# Antibody design against an Asp23/Gls24 family protein

The target was an Asp23/Gls24 family envelope stress response protein from Agrococcus, or possibly one domain of it.

Target sequence: MTEGQQRVECGGRTSISARSLHAIATRLASEAARTRDSDVSLNLSDDNGLLRAAVRLPLAVAPLGQPVMERAHGIRTAITEGMQRFADRAVSAVDVRFEGVNLPQERRVR

Starting antibody Fv, with VH and VL each numbered sequentially: VH: EVQLVQSGPELKKPGASVKVSCKASGYNFTDYDLNWVRQAPGQGLEWMGWIDSLTGEPTYADDFKGRFVFSLDTSVSTAYLQISSLKAEDTAVYYCERGPIFDNWGQGTLVTVSS VL: DIQVTQSPSSLSASVGDRVTITCITSTDVDTEVNWYQQKPGKVPKLLISGKFLRYPGVPSRFSGSGSGTDFTLTISSLQPEDVATYYCLQKYGDLSTFGQGTKVEIK

A model of the two together, with the target as the first chain:
Amino acid sequence: MTEGQQRVECGGRTSISARSLHAIATRLASEAARTRDSDVSLNLSDDNGLLRAAVRLPLAVAPLGQPVMERAHGIRTAITEGMQRFADRAVSAVDVRFEGVNLPQERRVR
Amino acid sequence: EVQLVQSGPELKKPGASVKVSCKASGYNFTDYDLNWVRQAPGQGLEWMGWIDSLTGEPTYADDFKGRFVFSLDTSVSTAYLQISSLKAEDTAVYYCERGPIFDNWGQGTLVTVSS
Amino acid sequence: DIQVTQSPSSLSASVGDRVTITCITSTDVDTEVNWYQQKPGKVPKLLISGKFLRYPGVPSRFSGSGSGTDFTLTISSLQPEDVATYYCLQKYGDLSTFGQGTKVEIK
């Protein structure tokens, strides 16, 4: 029983709302990727009490044959650290996909 | 524990060149990009551009395309700003800054250009 | 390219006053604004990222808001330690532009 009746209300109030968590994660992703919030497609889900983020970004954030995995690492780091720092939420995984035009393999790194 | 430590002040004559360094520590250098920001004495902040810390590719604001060159040396986690053909109006404090979400500023480097 | 107009250029207010600083951005499409504080003789520091995200450690009296091209930094109750120059930064794609700054003083 955490904090008396707070545990009973935890599903409702001891955490930041899902809408707010999504907005924070979106800001973190867009800043790390140097792109607009509207370019980020982000979905948050529960992973045994931890957050899991699925992020889709325009391929333009990895231009000119940029090593996709290293770019993704920076974005995952920013989301993981940022959700802990701004929202006090631990993240178990961040899945990053790049999509759009002019990928040498054509679209799709996914 | 993130730190950006810049090189010391410079006194230069018009027409000379200067190279300002910004050494990063406390994080994985290629995970976060670096911005360069100028502030002339008594004036506001000017965003000069940024450099992709993973690729070394620079992006410059329009007023800084030309005599201003960003570069980096990832082996020593250091970014550089080089200014050529120095003019009196280049007198300013030059800052490096790591991305706005995890904001960290260097201490600034005063470059003085005087005839 | 992108332009931002910040107002006022300076203001003087009493401790406890509500202070509002405004930036008008060059476009309302996919633009974001960050707010920075620079105290005399110090390096700037981030207060607000985007319209709402307060940087850790920034007092809750600082808040950001925005609609369309109008973005606002509010200090709900001005304190002596808030004497500084405040800058907005408009971000559009991979380019950014600072406003000219607002110097805030205590009367």
């Amino acid at each position: 029983m955490t904090e008396g009746q707070q545990r009973v209300e935890c599903g409702g109030r001891t955490s930041i709302s899902a809408r707010s968590l999504h907005a924070i994660a979106t800001r973190l992703a867009s800043e790390a990727a140097r792109t607009r919030d509207s370019d980020v497609s982000l979905n948050l889900s529960d992973d045994n009490g931890l957050l899991r983020a699925a992020v889709r970004l325009p391929l333009a954030v990895a231009p000119l044959g940029q090593p996709v995995m290293e770019r993704a690492h920076g974005i995952r780091t920013a989301i993981t650290e940022g959700m802990q720092r701004f929202a006090d939420r631990a993240v178990s995984a961040v899945d990053v996909r790049f999509e759009g035009v002019n990928l040498p393999q054509e679209r799709r790194v996914r | 524990e993130v730190q950006l430590v810049q090189s010391g002040p410079e006194l230069k004559k018009p027409g000379a060149s200067v190279k300002v360094s910004c050494k990063a520590s406390g994080y994985n250098f290629t995970d976060y990009d670096l911005n360069w920001v100028r502030q002339a004495p008594g004036q506001g902040l000017e965003w000069m551009g940024w450099i992709d810390s993973l690729t070394g590719e620079p992006t410059y604001a329009d007023d800084f395309k030309g005599r201003f060159v960003f570069s980096l040396d990832t082996s020593v986690s250091t970014a550089y700003l080089q200014i050529s053909s120095l003019k009196a109006e280049d007198t300013a404090v030059y800052y490096c800054e790591r991305g706005p979400i995890f904001d960290n500023w260097g201490q600034g480097t005063l470059v003085t250009v005087s005839s | 390219d992108i332009q931002v107009t910040q107002s006022p250029s300076s203001l003087s207010a009493s401790v406890g006053d509500r202070v509002t600083i405004t930036c008008i951005t060059s476009t309302d499409v996919d633009t974001e604004v960050n707010w920075y504080q620079q105290k005399p003789g110090k390096v700037p520091k981030l207060l607000i990222s985007g319209k709402f995200l307060r940087y850790p450690g920034v007092p809750s009296r600082f808040s950001g808001s925005g609609s369309g091209t109008d973005f606002t930094l509010t200090i709900s109750s001005l304190q002596p330690e808030d004497v500084a120059t405040y800058y907005c930064l408009q971000k559009y794609g991979d380019l950014s532009t600072f406003g000219q700054g607002t110097k805030v003083e205590i009367k």

All structures and binding effects were predicted by computer rather than measured.

## Candidate 1

VL D30->H was predicted to impair binding severely. In CDR-L1, the aspartate had formed a salt bridge with target R36 and a hydrogen bond with target S38. Histidine is bulkier and lacks the negative charge, so it may have suited this site poorly. No reliable complex emerged, and the starting design remained the running best.

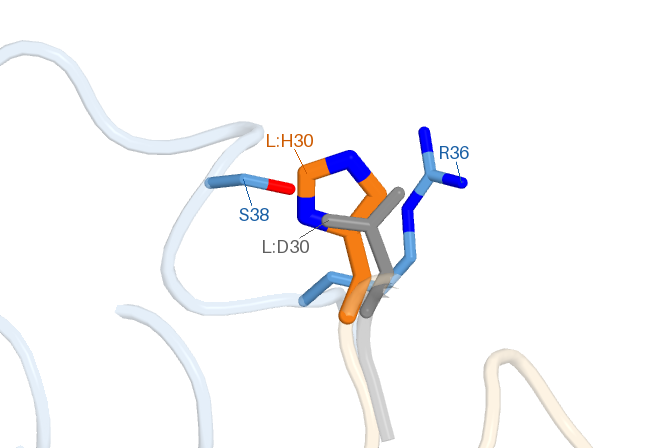
VL D30->H laid onto the earlier pose near target R36 and S38, with the old side chain gray, the new one orange and target residues blue. In every panel, a dashed line is a polar contact in that particular model; a bond that most other predictions lack is treated as absent in the text.

## Candidate 2

VH N35->K + VH L54->T came out a heavy loser for predicted binding. VH N35, in CDR-H1, had only grazed target R34, while VH L54, in CDR-H2, had rested against target E70 and R71. Lysine may have brought a positive charge too near the arginine, and threonine offered less nonpolar surface. Either could explain why the antibody found no convincing placement.

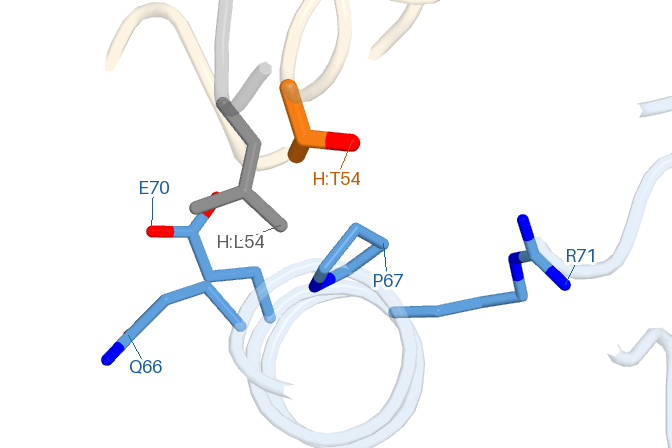
VH L54->T with target Q66, P67, E70 and R71.

## Candidate 3

Relative to the running best, VL K91->Y made the predicted interaction much weaker. This CDR-L3 lysine had formed a salt bridge with target E31. A neutral aromatic ring cannot replace that charge pairing, which probably explains why the model no longer settled on a binding mode.

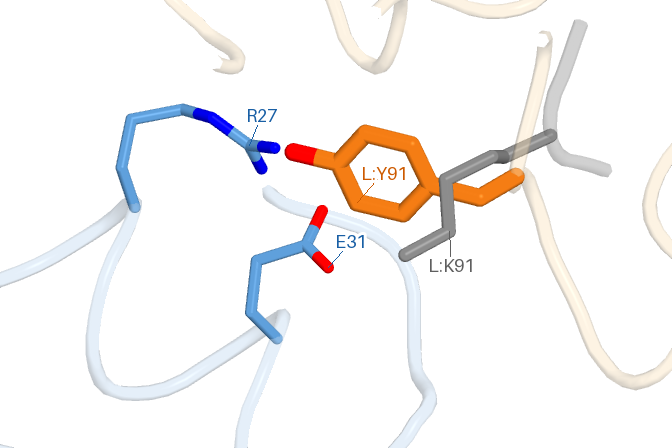
VL K91->Y laid onto the earlier pose near target R27 and E31.

## Candidate 4

VH Y32->W + VL E32->Y + VL F52->S + VL P56->G amounted to a large computed impairment. VH Y32 had touched target A78 and hydrogen-bonded to E81. VL E32 and VL F52 had both lain against target R27, and VL P56 against target R85 and F86. The swaps enlarged two side chains and stripped packing surface from two others. With no trustworthy structure, the blame could not be divided.

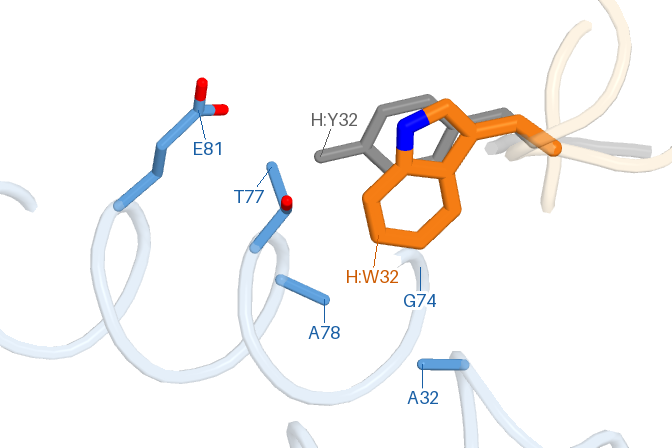
VH Y32->W laid onto the earlier pose near target G74, T77, A78 and E81.

## Candidate 5

VL L53->S was a decided loser for modelled binding. From CDR-L2, the leucine had covered target I24 and F86, both hydrophobic. Small, polar serine would probably leave that patch exposed, and the prediction gave no dependable complex.

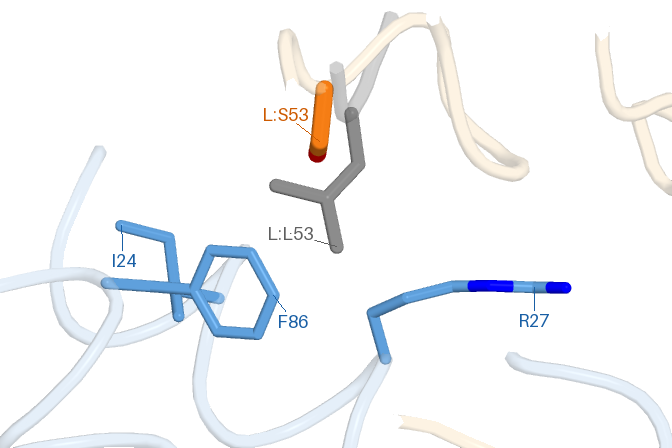
VL L53->S with target I24, R27 and F86.

## Candidate 6

Compared with the running best, VH Y32->N + VH D52->L + VH L54->Q + VL R54->S greatly weakened the predicted interaction. The swaps removed the ring beside target A78, the acid paired with target R71, and the leucine against target E70 and R71. VL R54 had merely brushed target F86. The three VH changes seemed the likelier causes, but the docking was too uncertain to tell.

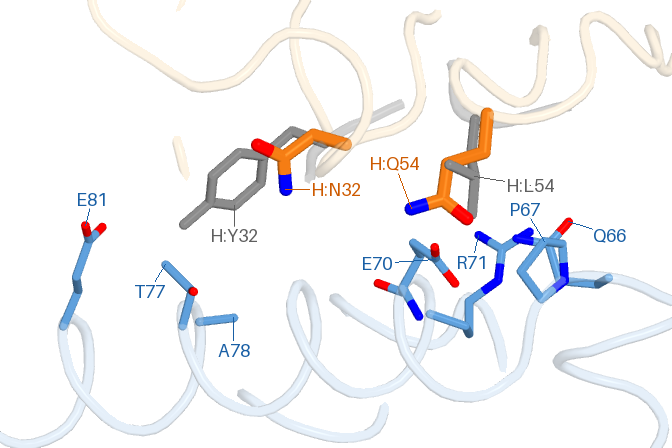
VH L54->Q and VH Y32->N laid onto the earlier pose near target E70, R71, A78 and E81.

## Candidate 7

VH L54->I was a probable improvement in binding. Isoleucine kept the packing against target E70 and R71 and also reached P67. Charged residues have nonpolar stems, and isoleucine, which branches closer to the backbone than leucine, may have fitted those stems and the proline ring more snugly. This candidate became the running best.

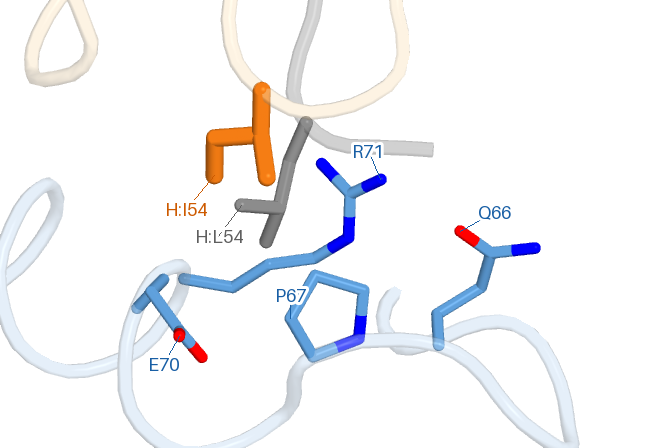
VH L54->I with target Q66, P67, E70 and R71.

## Candidate 8

VH F102->L lost badly in predicted binding. The CDR-H3 phenylalanine had spread across target A78, E81, G82 and F86. Alanine and glycine leave room on a helix face for a broad ring, and with the rest of the loop unchanged, leucine may have been too small to fill it. The complex could not be modelled with confidence.

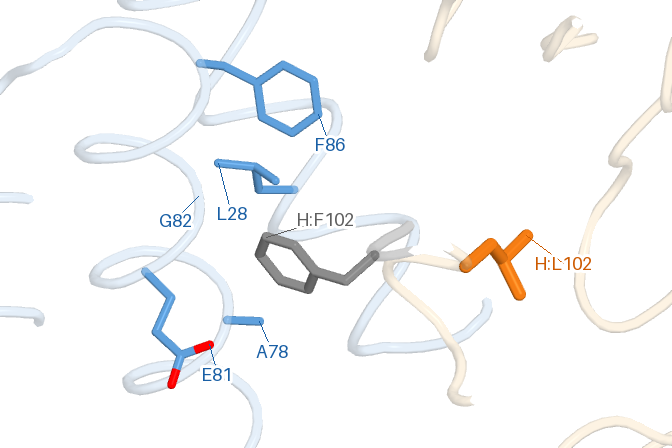
VH F102->L with target L28, A78, E81, G82 and F86.

## Candidate 9

Against the running best, VH D31->E made the predicted interaction weaker. The CDR-H1 aspartate had hydrogen-bonded to target H73 and T77. Glutamate kept the T77 bond and the packing on G74 and T77, but lost H73, while neighboring VH Y32 slipped off target A78. Since the charge was unchanged, the extra length was the likely fault.

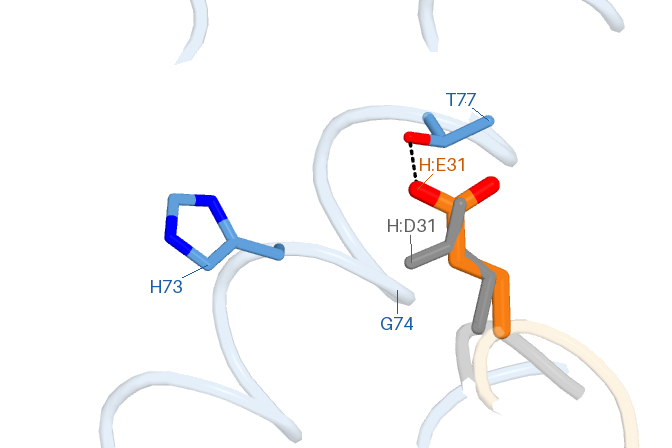
VH D31->E with target H73, G74 and T77.

## Candidate 10

VH D33->G + VH P100->S + VL E32->R + VL F52->D was a probable wash for binding. Three positions lost steady contact: VH 33 its salt bridge with target R34, VH 100 its packing on target E31, and VL 52 its packing on target A23 and R27. VL D30 also lost its salt bridge with target R36, against which VL Y92 now lay.

In exchange, VL R32 replaced an acid that had sat near target D37. It formed a salt bridge with target E31 and a hydrogen bond to the T35 backbone, though it approached the like-charged R27. Gains and losses apparently cancelled, so neither lost salt bridge was indispensable in this setting. The swaps were not carried forward.

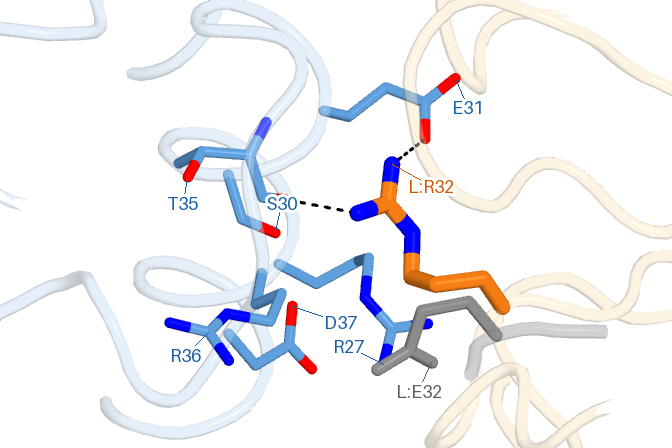
VL E32->R with target R27, E31, T35 and D37.

## Candidate 11

VL L53->R was a heavy loser for expected binding, and yielded no credible complex. Arginine put a charge where leucine had met target I24 and F86, not far from target R27. Both a small polar residue and a long charged one had now failed here, suggesting that the patch needed a hydrophobic partner.

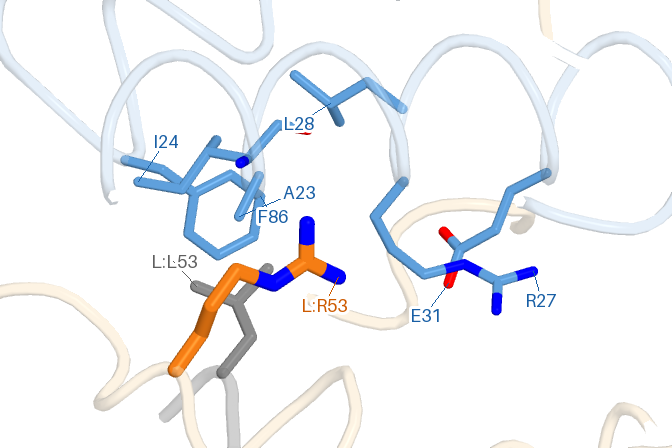
VL L53->R with target I24, R27, L28 and F86.

## Candidate 12

Relative to the running best, VH N28->R + VH P100->N + VH I101->M + VH F102->L made the predicted interaction stronger. In CDR-H1, VH R28 packed against and hydrogen-bonded to target H73, which asparagine had hardly reached. In CDR-H3, flexible VH M101 kept isoleucine's contacts with target L28, E31 and F86 and added R27. VH N100 and VH L102 touched the target only lightly. Elsewhere, VL E32 gained packing on target R27 and VL F52 left target A23.

VH F102->L had been very damaging alone, so its effect depended on its companions. Perhaps removing the proline let the loop lean on methionine instead, but no swap could be credited individually. All four entered the running best.

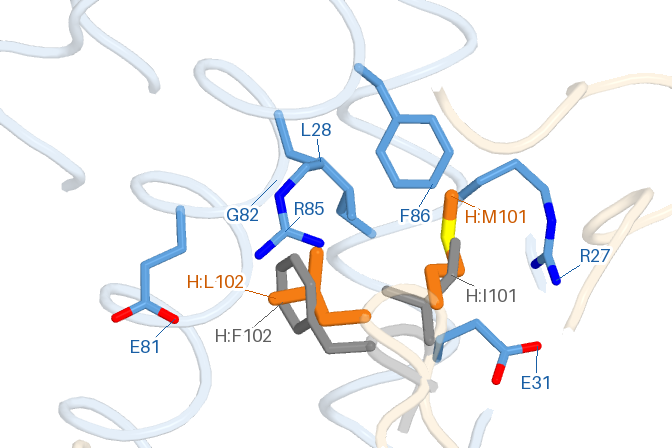
VH I101->M and VH F102->L with target R27, L28, E31, E81 and F86.

## Candidate 13

VH D31->Y + VH Y32->I was a probable impairment of binding. VH Y31 lay against target H73 and G74 but made neither of aspartate's hydrogen bonds. VH I32 only skimmed target G74 and A78, where tyrosine had packed on T77 and A78 and bonded to E81. VH R28 also lost target H73. The pair appeared to dismantle much of CDR-H1's grip on this helix.

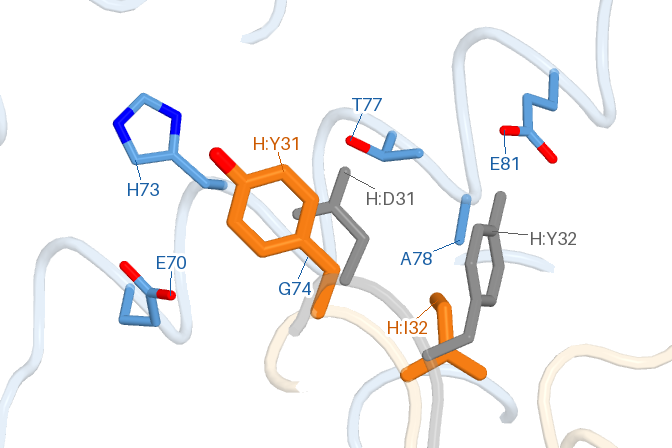
VH D31->Y and VH Y32->I with target H73, G74, T77, A78 and E81.

## Candidate 14

VH I54->E lost by a wide margin in computed binding, leaving no well-defined complex. Glutamate might have paired with target R71, but it would also have neighbored target E70 and VH D52, and given up isoleucine's nonpolar contact with target P67. The site seemed to favor hydrophobic packing over another acid.

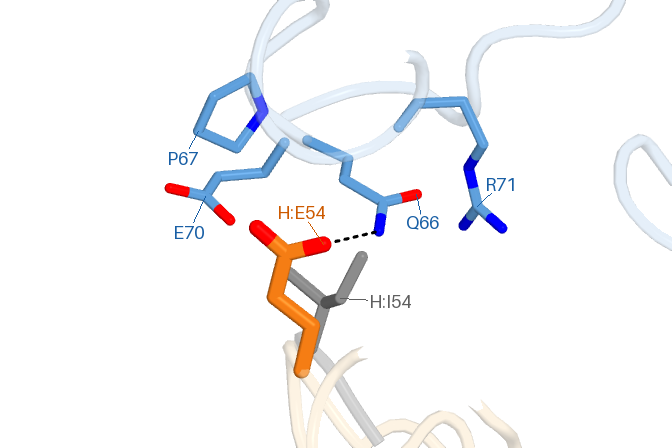
VH I54->E with target Q66, P67, E70 and R71.

## Candidate 15

Beside the running best, VH R28->P + VH D31->P + VH I54->E + VL P56->I made the predicted interaction far weaker. The prolines removed the side chains that hydrogen-bonded to target H73 and T77, and VL 56 lost the ring lying on target R85 and F86. No reliable placement was found, but VH I54->E had already done that alone, so little could be learned about the other swaps.

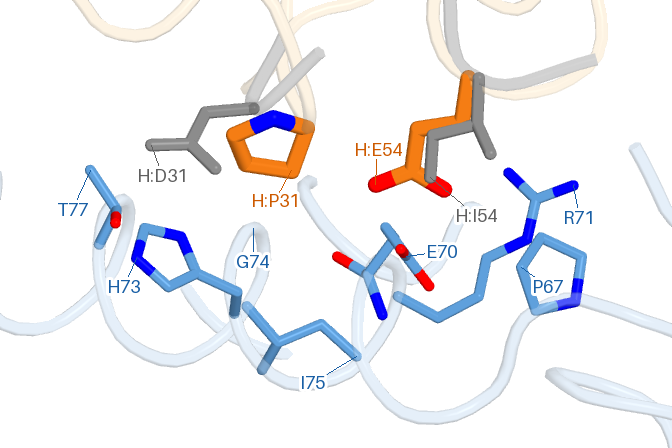
VH D31->P and VH I54->E laid onto the earlier pose near target E70, R71, H73 and T77.

## Candidate 16

VH Y32->F + VL T31->H was a probable improvement in binding. Phenylalanine gave up the hydrogen bond to target E81 but packed against T77, A78 and E81, suggesting that the ring mattered more than its hydroxyl. VL 31, in CDR-L1, made no lasting target contact before or after. The antibody also shifted on the target, and VH D31 gained packing on H73, so the benefit could not be assigned to one swap. Both were kept.

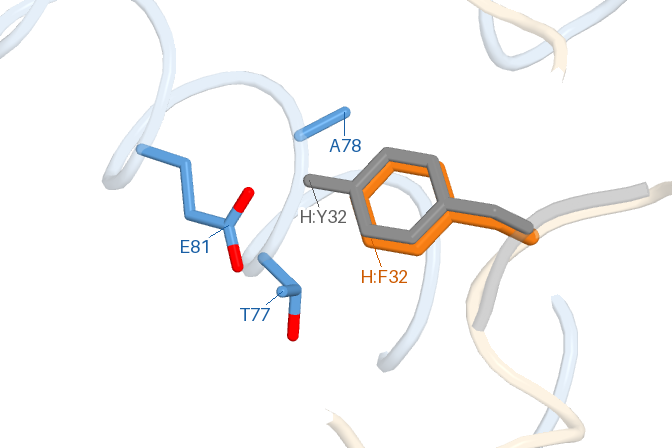
VH Y32->F with target T77, A78 and E81.

## What the predictions favored

Candidate 16 was the best overall, with a confidently modelled interface and far better predicted binding than the start. It carried VH N28->R + Y32->F + L54->I + P100->N + I101->M + F102->L, together with VL T31->H.

Final sequence: VH: EVQLVQSGPELKKPGASVKVSCKASGYRFTDFDLNWVRQAPGQGLEWMGWIDSITGEPTYADDFKGRFVFSLDTSVSTAYLQISSLKAEDTAVYYCERGNMLDNWGQGTLVTVSS VL: DIQVTQSPSSLSASVGDRVTITCITSTDVDHEVNWYQQKPGKVPKLLISGKFLRYPGVPSRFSGSGSGTDFTLTISSLQPEDVATYYCLQKYGDLSTFGQGTKVEIK

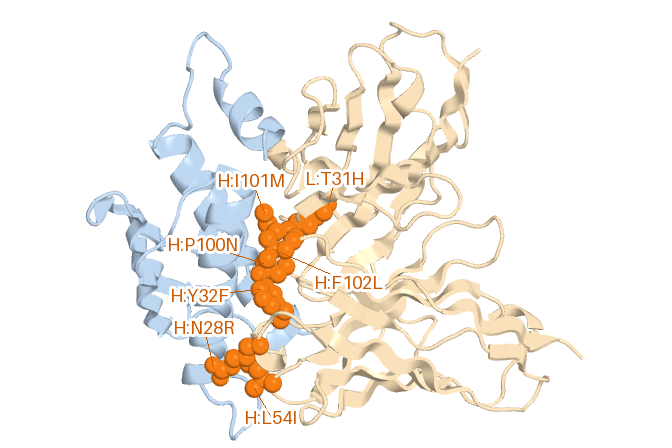
The final complex, with the target pale blue, the antibody pale orange and side chains that differ from the start as orange spheres.

The predictions favored hydrophobic side chains at three sites: leucine at VL 53 over target I24 and F86, methionine or isoleucine at VH 101 against target L28 and F86, and isoleucine at VH 54 beside target E70 and R71. Along the target helix from H73 to E81, they favored a short acid at VH 31 and a phenyl ring at VH 32, with VH R28 reaching H73.

Complementary charges accompanied this packing. VL K91 paired with target E31, VH D52 with R71, VH D33 with R34 and VH R98 with E81, although only the lysine was tested alone. In the final model, VL Y55 and VL P56 also met target R85 and F86, while VL D94 and VL L95 reached target R107 to V109.

The predictions disfavored polar or charged residues at VL 53, glutamate at VH 54 or VH 31, histidine at VL 30 and tyrosine at VL 91. They also disfavored shrinking VH F102 on its own: leucine was tolerated there only alongside other swaps, including two in the same loop.